# Side-chain replacements in a nanobody against an anti-sigma factor antagonist

The target is an anti-sigma factor antagonist from an Acidimicrobiia bacterium.

Target sequence: MYRTDTIQLSEYEAFTVAVLKGEIDVANAVAIETKLSYAVPNTASGLIIDLSGVPFMDSSGLRLLFEVDARLRRHQQDLRLVLRKDSNLLRTLDLVHMQDVVPLFDDIASAAAADVLPADV

Starting nanobody, numbered sequentially along its chain: EVQLLESGGGLVQPGGSLRLSCAASGRTSDDILFAWFRQAPGKERELVSEIYDDGHAWYADSVKGRFTISRDNSKNTLYLQMNSLKPEDTAVYYCNALDTSGLGPVEYWGQGTLVTVSS

In silico complex, binder last:
Amino acid sequence: MYRTDTIQLSEYEAFTVAVLKGEIDVANAVAIETKLSYAVPNTASGLIIDLSGVPFMDSSGLRLLFEVDARLRRHQQDLRLVLRKDSNLLRTLDLVHMQDVVPLFDDIASAAAADVLPADV
Amino acid sequence: EVQLLESGGGLVQPGGSLRLSCAASGRTSDDILFAWFRQAPGKERELVSEIYDDGHAWYADSVKGRFTISRDNSKNTLYLQMNSLKPEDTAVYYCNALDTSGLGPVEYWGQGTLVTVSS
């Protein structure tokens, strides 16, 4: 059973940062999406989701990431992901070509510092 | 597939009000997100307001406090109440539906309704 406190929200530079812990699947994906949808103020450049504490996600988790990206793009805001180099999730994300849509970074600082403007190109 | 039909546009003086309507028809699902966009002459189309699955609303900073998005589920109709209108609000307003039920989101657009705010 996943608890709602597995999502830690903070701010870093111009981004809202969401640190997720635990598995993401059909049991919690809608609740996570809802909380993330309310978390990003209009003034932010976007959302950084830190997946370093997420050992697994299923198709519900992948749909969540695509949905969040689509909504942020409509607001002229970025979605950026943080993931360790050795994460099992890298293979999962590569299978659905997530890296073609959403940039991946090694840590929050590099994710926030990157000069990426997906809405312009 | 979804069809969207806007109405309620027109000419109004600054400080006035208008209510836009968007009737949705065709195949609809619980995973459809409704929004209003607008496009002023010579400018890019911009998101004005969006209503989420749970009824929570989002507003662009330029309209927050003046515009209200709502929906009537019994009529399958989306509304935009526009108060305290300014000349800068002059634009063609478009109803938009984003269907997120599949792995690839699909957008549907209405034809647009013109709002002119002029003294």
């Amino acid at each position: 059973m996943y608890r709602t406190d597995t999502i830690q929200l903070s701010e870093y530079e111009a981004f809202t940062v969401a640190v997720l812990k635990g598995e993401i699947d059909v049991a919690n994906a809608v609740a996570i999406e809802t909380k993330l949808s309310y978390a990003v103020p209009n003034t932010a450049s976007g959302l950084i989701i830190d997946l370093s504490g997420v050992p697994f996600m299923d198709s519900s988790g992948l749909r969540l990431l695509f949905e969040v990206d689509a909504r942020l793009r409509r607001h002229q805001q970025d979605l950026r992901l943080v993931l360790r180099k050795d994460s099992n999730l890298l293979r999962t994300l590569d299978l659905v070509h997530m890296q073609d849509v959403v940039p991946l970074f090694d840590d929050i600082a590099s994710a926030a510092a990157a000069d990426v403007l997906p809405a312009d190109v | 597939e979804v069809q969207l039909l806007e109405s309620g546009g027109g000419l109004v003086q600054p400080g006035g009000s208008l209510r836009l309507s968007c009737a949705a028809s065709g195949r609809t699902s619980d995973d459809i997100l409704f929004a209003w966009f607008r496009q002023a002459p010579g400018k890019e189309r911009e998101l004005v307001s969006e209503i989420y699955d749970d009824g929570h609303a989002w507003y662009a900073d330029s309209v927050k406090g003046r515009f209200t998005i709502s929906r009537d589920n019994s009529k399958n109709t989306l509304y935009l109440q526009m108060n305290s209108l300014k000349p800068e609000d002059t634009a063609v307003y478009y109803c938009n539906a984003l269907d997120t039920s599949g792995l690839g989101p699909v957008e549907y657009w209405g034809q647009g309704t013109l709002v002119t705010v002029s003294s």

All structures and effects on binding described here come from computation, not from experiment.

## D54I

In the nanobody's CDR2 loop, Asp54 forms a hydrogen bond with target Tyr38. Its replacement by isoleucine is predicted to be damaging. The mutant cannot be placed reliably on the target, so the cause is uncertain, but a branched hydrocarbon may suit this loop position less well than a small polar group.

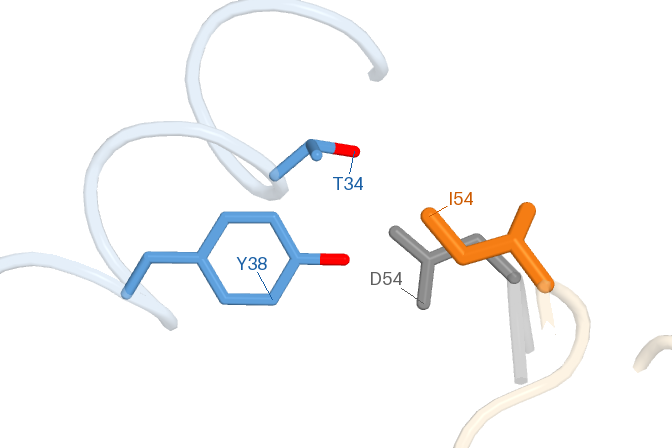
D54I, overlaid on the earlier design's pose near target Thr34 and Tyr38, with the old side chain gray, the new one orange and target residues blue. Here and below, any dashes link polar atoms that lie close in one sampled model; the text follows the consensus of the predictions, so the two can differ.

## T100Y

Thr100, in CDR3, rests against target Glu67. With tyrosine here, predicted binding is weaker. No dependable model of the complex emerges; the aromatic ring may be too large to fit beside the target helix.

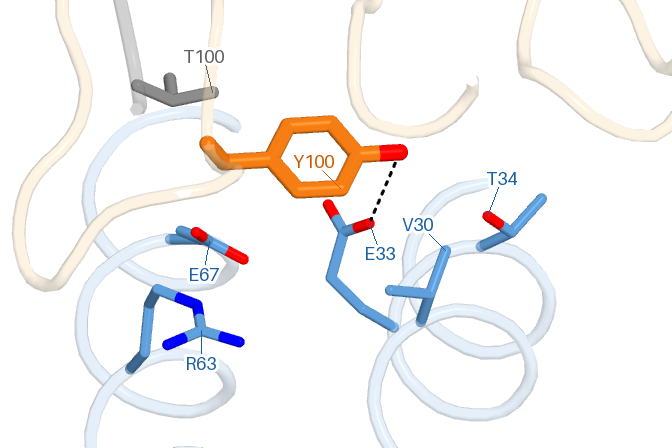
T100Y with target Val30, Glu33, Thr34, Arg63 and Glu67.

## N96G

Asn96 of CDR3 is hydrogen-bonded to target Arg74. The glycine mutant is predicted to bind more weakly, and its position on the target is uncertain. Glycine has no side chain to offer the arginine and also loosens the backbone, either of which could contribute.

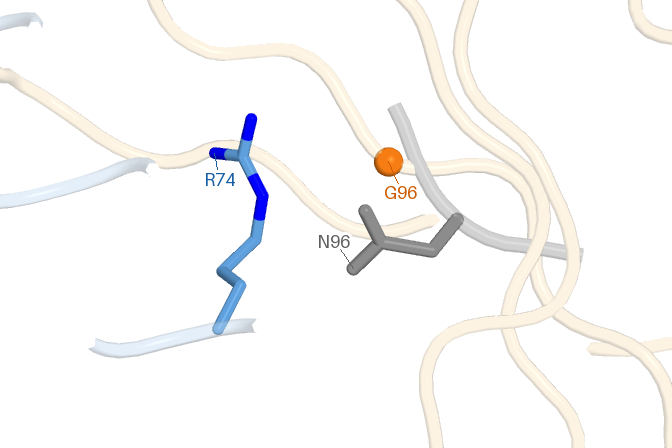
N96G with target Arg74.

## L98F

Leu98, also in CDR3, lies against target Arg74. Changing it to phenylalanine gives a predicted loss, with no well-defined binding mode. Both side chains are hydrophobic, which suggests that shape matters: a flat ring may follow the arginine's aliphatic stem less closely than leucine does.

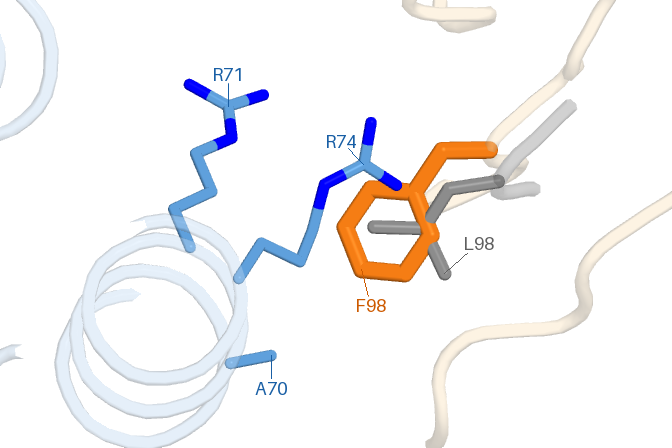
L98F with target Ala70, Arg71 and Arg74.

## H56N, N96D and L98R

This mutant changes CDR2 His56, which touches target Tyr38, together with Asn96 and Leu98, which both meet target Arg74. The combination is predicted to be damaging and yields no trustworthy complex. Arg98 could be repelled by the target's arginines, but the three effects cannot be separated.

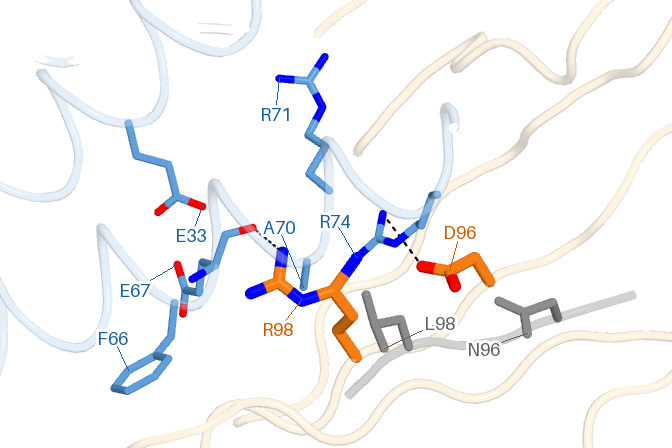
L98R and N96D with target Glu33, Phe66, Glu67, Ala70, Arg71 and Arg74.

## S101Y

Ser101 of CDR3 only grazes target Arg63. Predicted binding is weaker with tyrosine, and the mutant's placement is unresolved. So slight an original contact does not explain the loss.

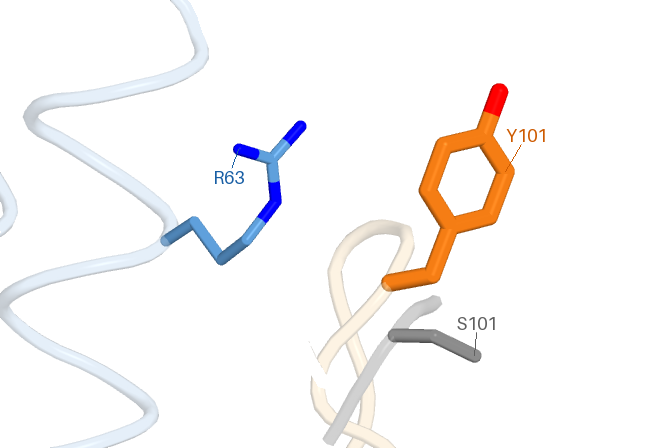
S101Y with target Arg63.

## Y52D

Tyr52, in CDR2 of the still unchanged starting design, leans on target Ser37. Aspartate is predicted to be tolerated, with binding about the same. It forms a hydrogen bond to target Tyr38 and a salt bridge to target Arg71, and nanobody Glu50 settles against target His75. However, nanobody Asp54 loses its own bond to Tyr38. The gains and losses may cancel, and the replacement is not kept.

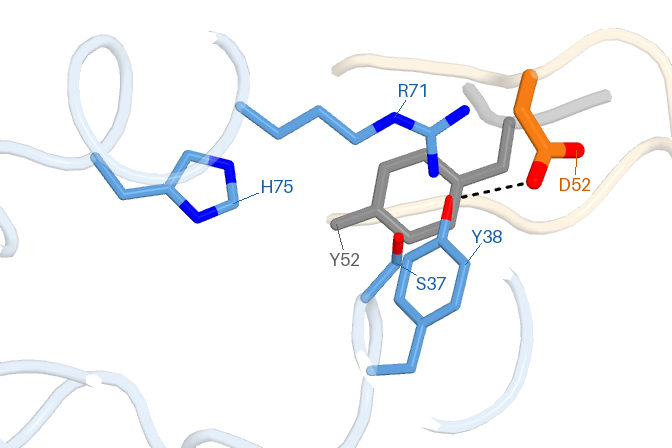
Y52D with target Ser37, Tyr38, Arg71 and His75.

## Y52L

The same Tyr52, beside target Ser37, now becomes leucine. This mutant is predicted to bind more tightly and becomes the current lead.

Leu52 and nanobody Asp54 lie against target Tyr38, while nanobody His56 gives up its packing there. Nanobody Glu50 gains a salt bridge to target Arg71, and the backbone of nanobody Leu33 a hydrogen bond to target Arg74. A smaller side chain may let the surfaces settle together. Since aspartate is also small and brings no net gain, leucine's hydrophobic character probably matters too.

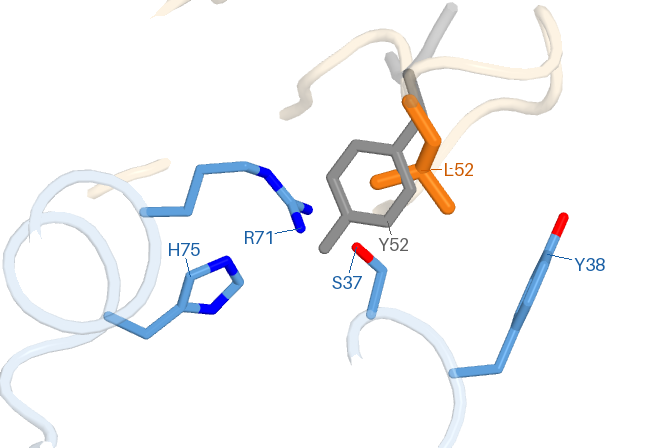
Y52L with target Ser37, Tyr38, Arg71 and His75.

## D53H, H56Y and L98F

In the current lead, CDR2 Asp53 sits near the like charges of target Glu33 and Glu67, His56 is hydrogen-bonded to target Tyr38, and Leu98 touches target Ala70 and Arg74. Replacing all three produces a predicted loss.

His53 forms a hydrogen bond with Glu67, Tyr56 rests on Tyr38, and nanobody Asp31 gains a salt bridge to target Arg63. Yet Phe98 retains only Ala70, and nanobody Leu52 and Asp54 lose their contacts with Tyr38. L98F, already unfavorable alone, is a plausible contributor, although the other replacements may share responsibility.

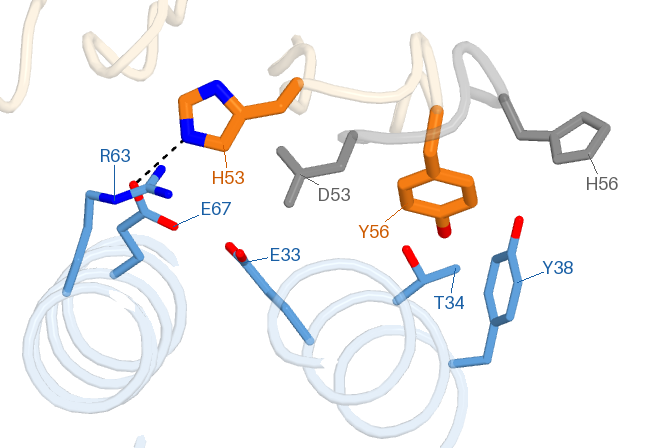
D53H and H56Y with target Glu33, Thr34, Tyr38, Arg63 and Glu67.

## G104V

Gly104 of CDR3 makes only marginal contact with target Phe66. Valine is predicted to be advantageous, and it joins Leu52 in the current lead.

Val104 sits against the Phe66 ring, and neighboring Leu103 reaches target Val96. The backbone of nanobody Thr100 gains a hydrogen bond to target Arg63, and nanobody Asp53 a salt bridge to target Arg71. Valine probably covers hydrophobic surface that glycine leaves exposed, and its branched side chain may also steady the loop.

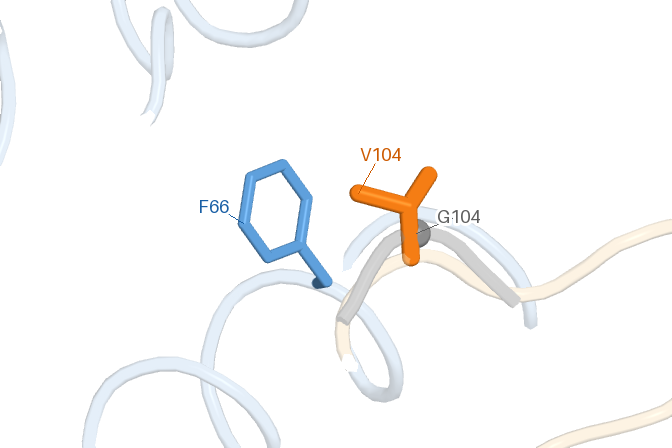
G104V with target Phe66.

## A97Q

Ala97, in CDR3, is scarcely in contact with target Arg74. The glutamine mutant is predicted to bind more weakly. Gln97 finds no lasting partner on the target. Although nanobody Glu107 gains a salt bridge to Arg74, the Leu33 backbone loses its bond to that arginine, and Leu52 leaves target Tyr38. The longer side chain may act indirectly, by shifting the loops.

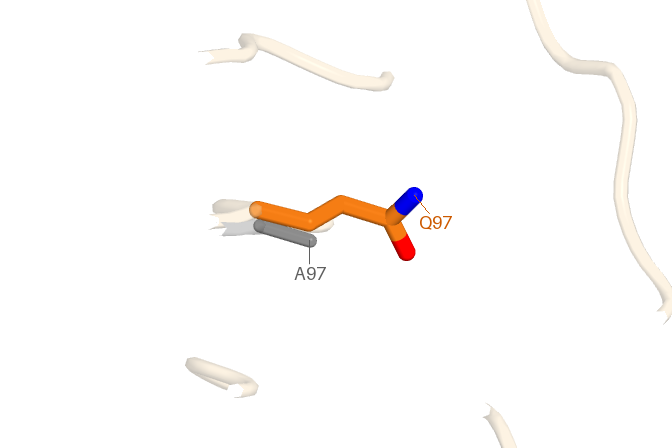
A97Q, with no target residue close enough to be drawn.

## D53E

Nanobody Asp53 forms a salt bridge with target Arg71 while lying close to target Glu33 and Glu67. Lengthening it to glutamate leaves predicted binding essentially unchanged. Glu53 remains near both acids and lacks the bridge, suggesting that this ion pair adds little in such mixed surroundings. Aspartate stays.

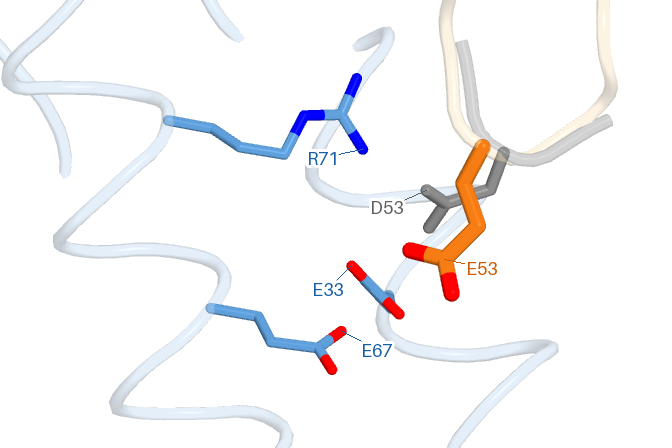
D53E with target Glu33, Glu67 and Arg71.

## E50W, L52E and D54V

These replacements all fall in CDR2. Glu50 forms a salt bridge with target Arg74 and a hydrogen bond with target His75, while Leu52 touches target Tyr38 and Asp54 is hydrogen-bonded to it. Predicted binding is far weaker, and no reliable complex is obtained. Exchanging Glu50 for a bulky, uncharged ring could be costly, but Leu52's hydrophobic surface and Asp54's polar group disappear at the same time.

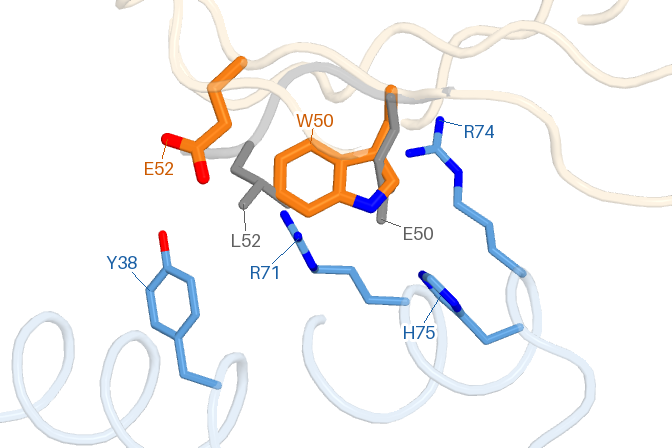
E50W and L52E, overlaid on the earlier design's pose near target Tyr38, Arg71, Arg74 and His75.

## T100I

Nanobody Thr100 rests against target Glu67, with its backbone hydrogen-bonded to target Arg63. Isoleucine is predicted to be tolerated, with no clear change in binding. Both contacts persist, so the threonine hydroxyl appears dispensable, and a compact, branched shape seems to fit where tyrosine did not. The current lead is unchanged.

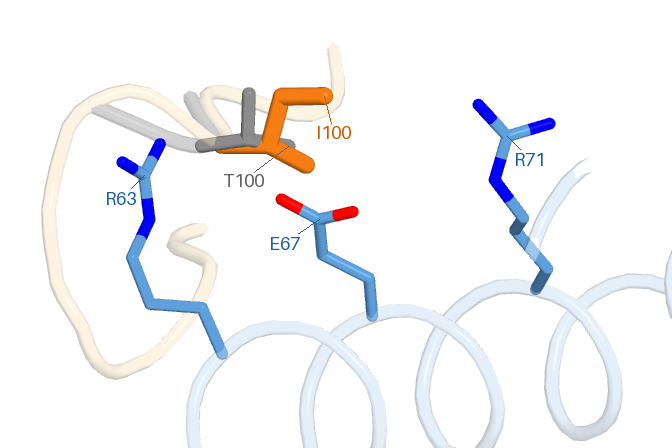
T100I with target Arg63, Glu67 and Arg71.

## L33D, H56R and T100I

In the current lead, CDR1 Leu33 bonds to target Arg74 through its backbone, His56 just brushes target Tyr38, and Thr100 meets target Arg63 and Glu67. Replacing them together gives a predicted gain, and all three replacements pass into the current lead.

Asp33 forms a salt bridge with target Arg71. Arg56 pairs with target Glu33, donates a hydrogen bond to target Ser37 and lies along Tyr38, though it also approaches the like charge of Arg71. Ile100 keeps threonine's contacts. Nanobody Leu52 shifts from Tyr38 to Arg71, Asp53 is no longer close to target Glu33, and Asp54 loses its bond to Tyr38, which thus seems inessential.

Because T100I alone is neutral, the improved charge pairing at nanobody positions 33 and 56 is the likely explanation, but neither replacement is tested separately.

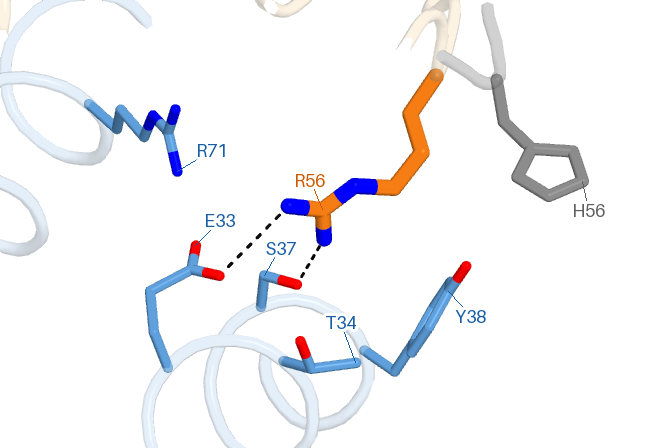
H56R with target Glu33, Thr34, Ser37, Tyr38 and Arg71.

## I100R

Nanobody Ile100 lies against target Glu67 and bonds to target Arg63 through its backbone. Arginine here is predicted to be damaging.

Arg100 does form a salt bridge with Glu67, but the backbone bond disappears. So do the bridge from nanobody Asp53 to target Arg71 and the bonds from nanobody Arg56 to target Glu33 and Ser37. Like tyrosine, arginine may be too large for this position, gaining an ion pair at the expense of the surrounding fit.

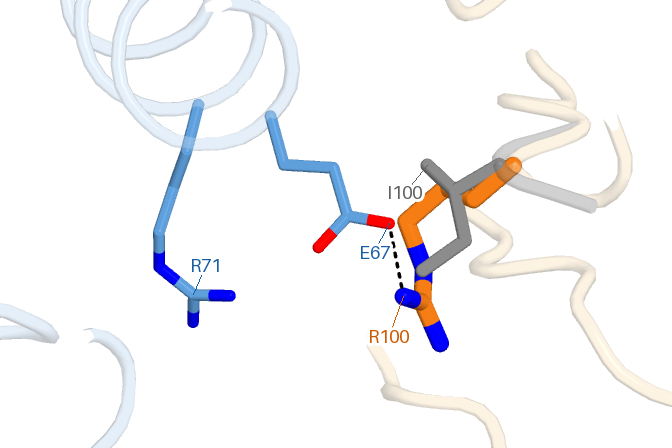
I100R with target Glu67 and Arg71.

## D53E in the presence of Asp33 and Arg56

Nanobody Asp53 still pairs with target Arg71, now without acidic target residues close by. Glutamate is again predicted to be tolerated, with binding much as before. Glu53 hardly reaches Arg71, so the bridge once more appears expendable, perhaps here because nanobody Asp33 also serves that arginine. Aspartate is retained.

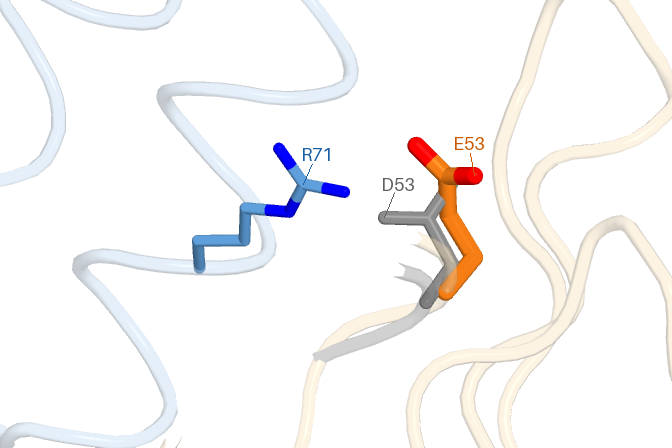
D53E with target Arg71.

## A35P

Ala35, at the end of CDR1, has only a faint contact with target Arg74. The proline mutant is predicted to bind much more weakly.

Pro35 presses against Arg74, but nanobody Asn96 loses its hydrogen bond to that arginine, and nanobody Glu50 no longer rests on target His75. Proline restricts the backbone and lacks an amide hydrogen, so it may distort the strand that supports these neighbors.

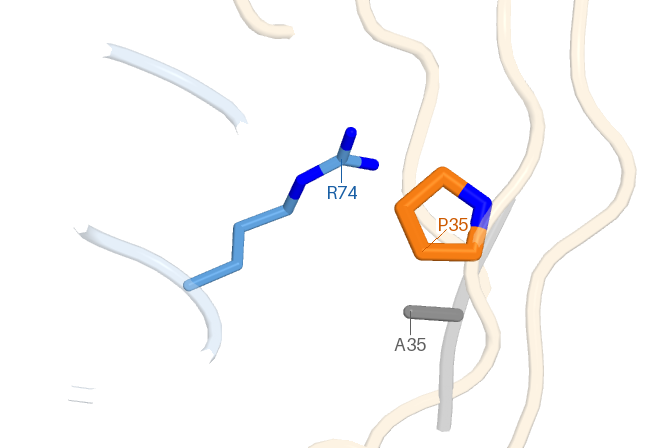
A35P with target Arg74.

## What the target asks of a binder

The best design carries L33D, Y52L, H56R, T100I and G104V. It is predicted to bind far more tightly than the starting nanobody, and its interface is modelled with confidence.

Final sequence: EVQLLESGGGLVQPGGSLRLSCAASGRTSDDIDFAWFRQAPGKERELVSEILDDGRAWYADSVKGRFTISRDNSKNTLYLQMNSLKPEDTAVYYCNALDISGLVPVEYWGQGTLVTVSS

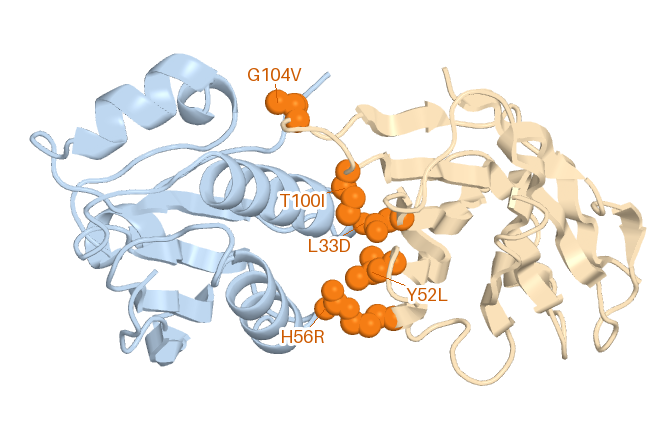
The final complex, with the target pale blue, the nanobody pale orange and side chains that differ from the start as orange spheres.

The predictions favor a binder that surrounds target Arg71, Arg74 and His75 with acidic, polar and nonpolar partners. Nanobody Asp33 and Asp53 pair with Arg71, against which Leu52 also lies; position 53 accepts glutamate equally well. Glu50 and Asn96 bond to Arg74, while Leu98 and framework Phe37 flank it. Glu50, Leu47 and Trp58 meet His75, and Trp58 also bonds to target Asn42.

Toward target Glu33, Ser37 and Tyr38, the favored design presents the long, basic side chain of Arg56. At the hydrophobic patch of target Leu62, Phe66, Ala70 and Val96, it offers nonpolar Leu103, Val104 and Pro105. Nanobody position 100 suits compact threonine or isoleucine, both of which preserve the backbone bond to target Arg63.

The predictions argue against larger side chains at nanobody positions 97, 98, 100 and 101, isoleucine at 54, glycine at 96 and proline at 35. They also discourage judging a replacement by one new contact, since an added salt bridge can accompany weaker predicted binding when neighboring interactions are lost.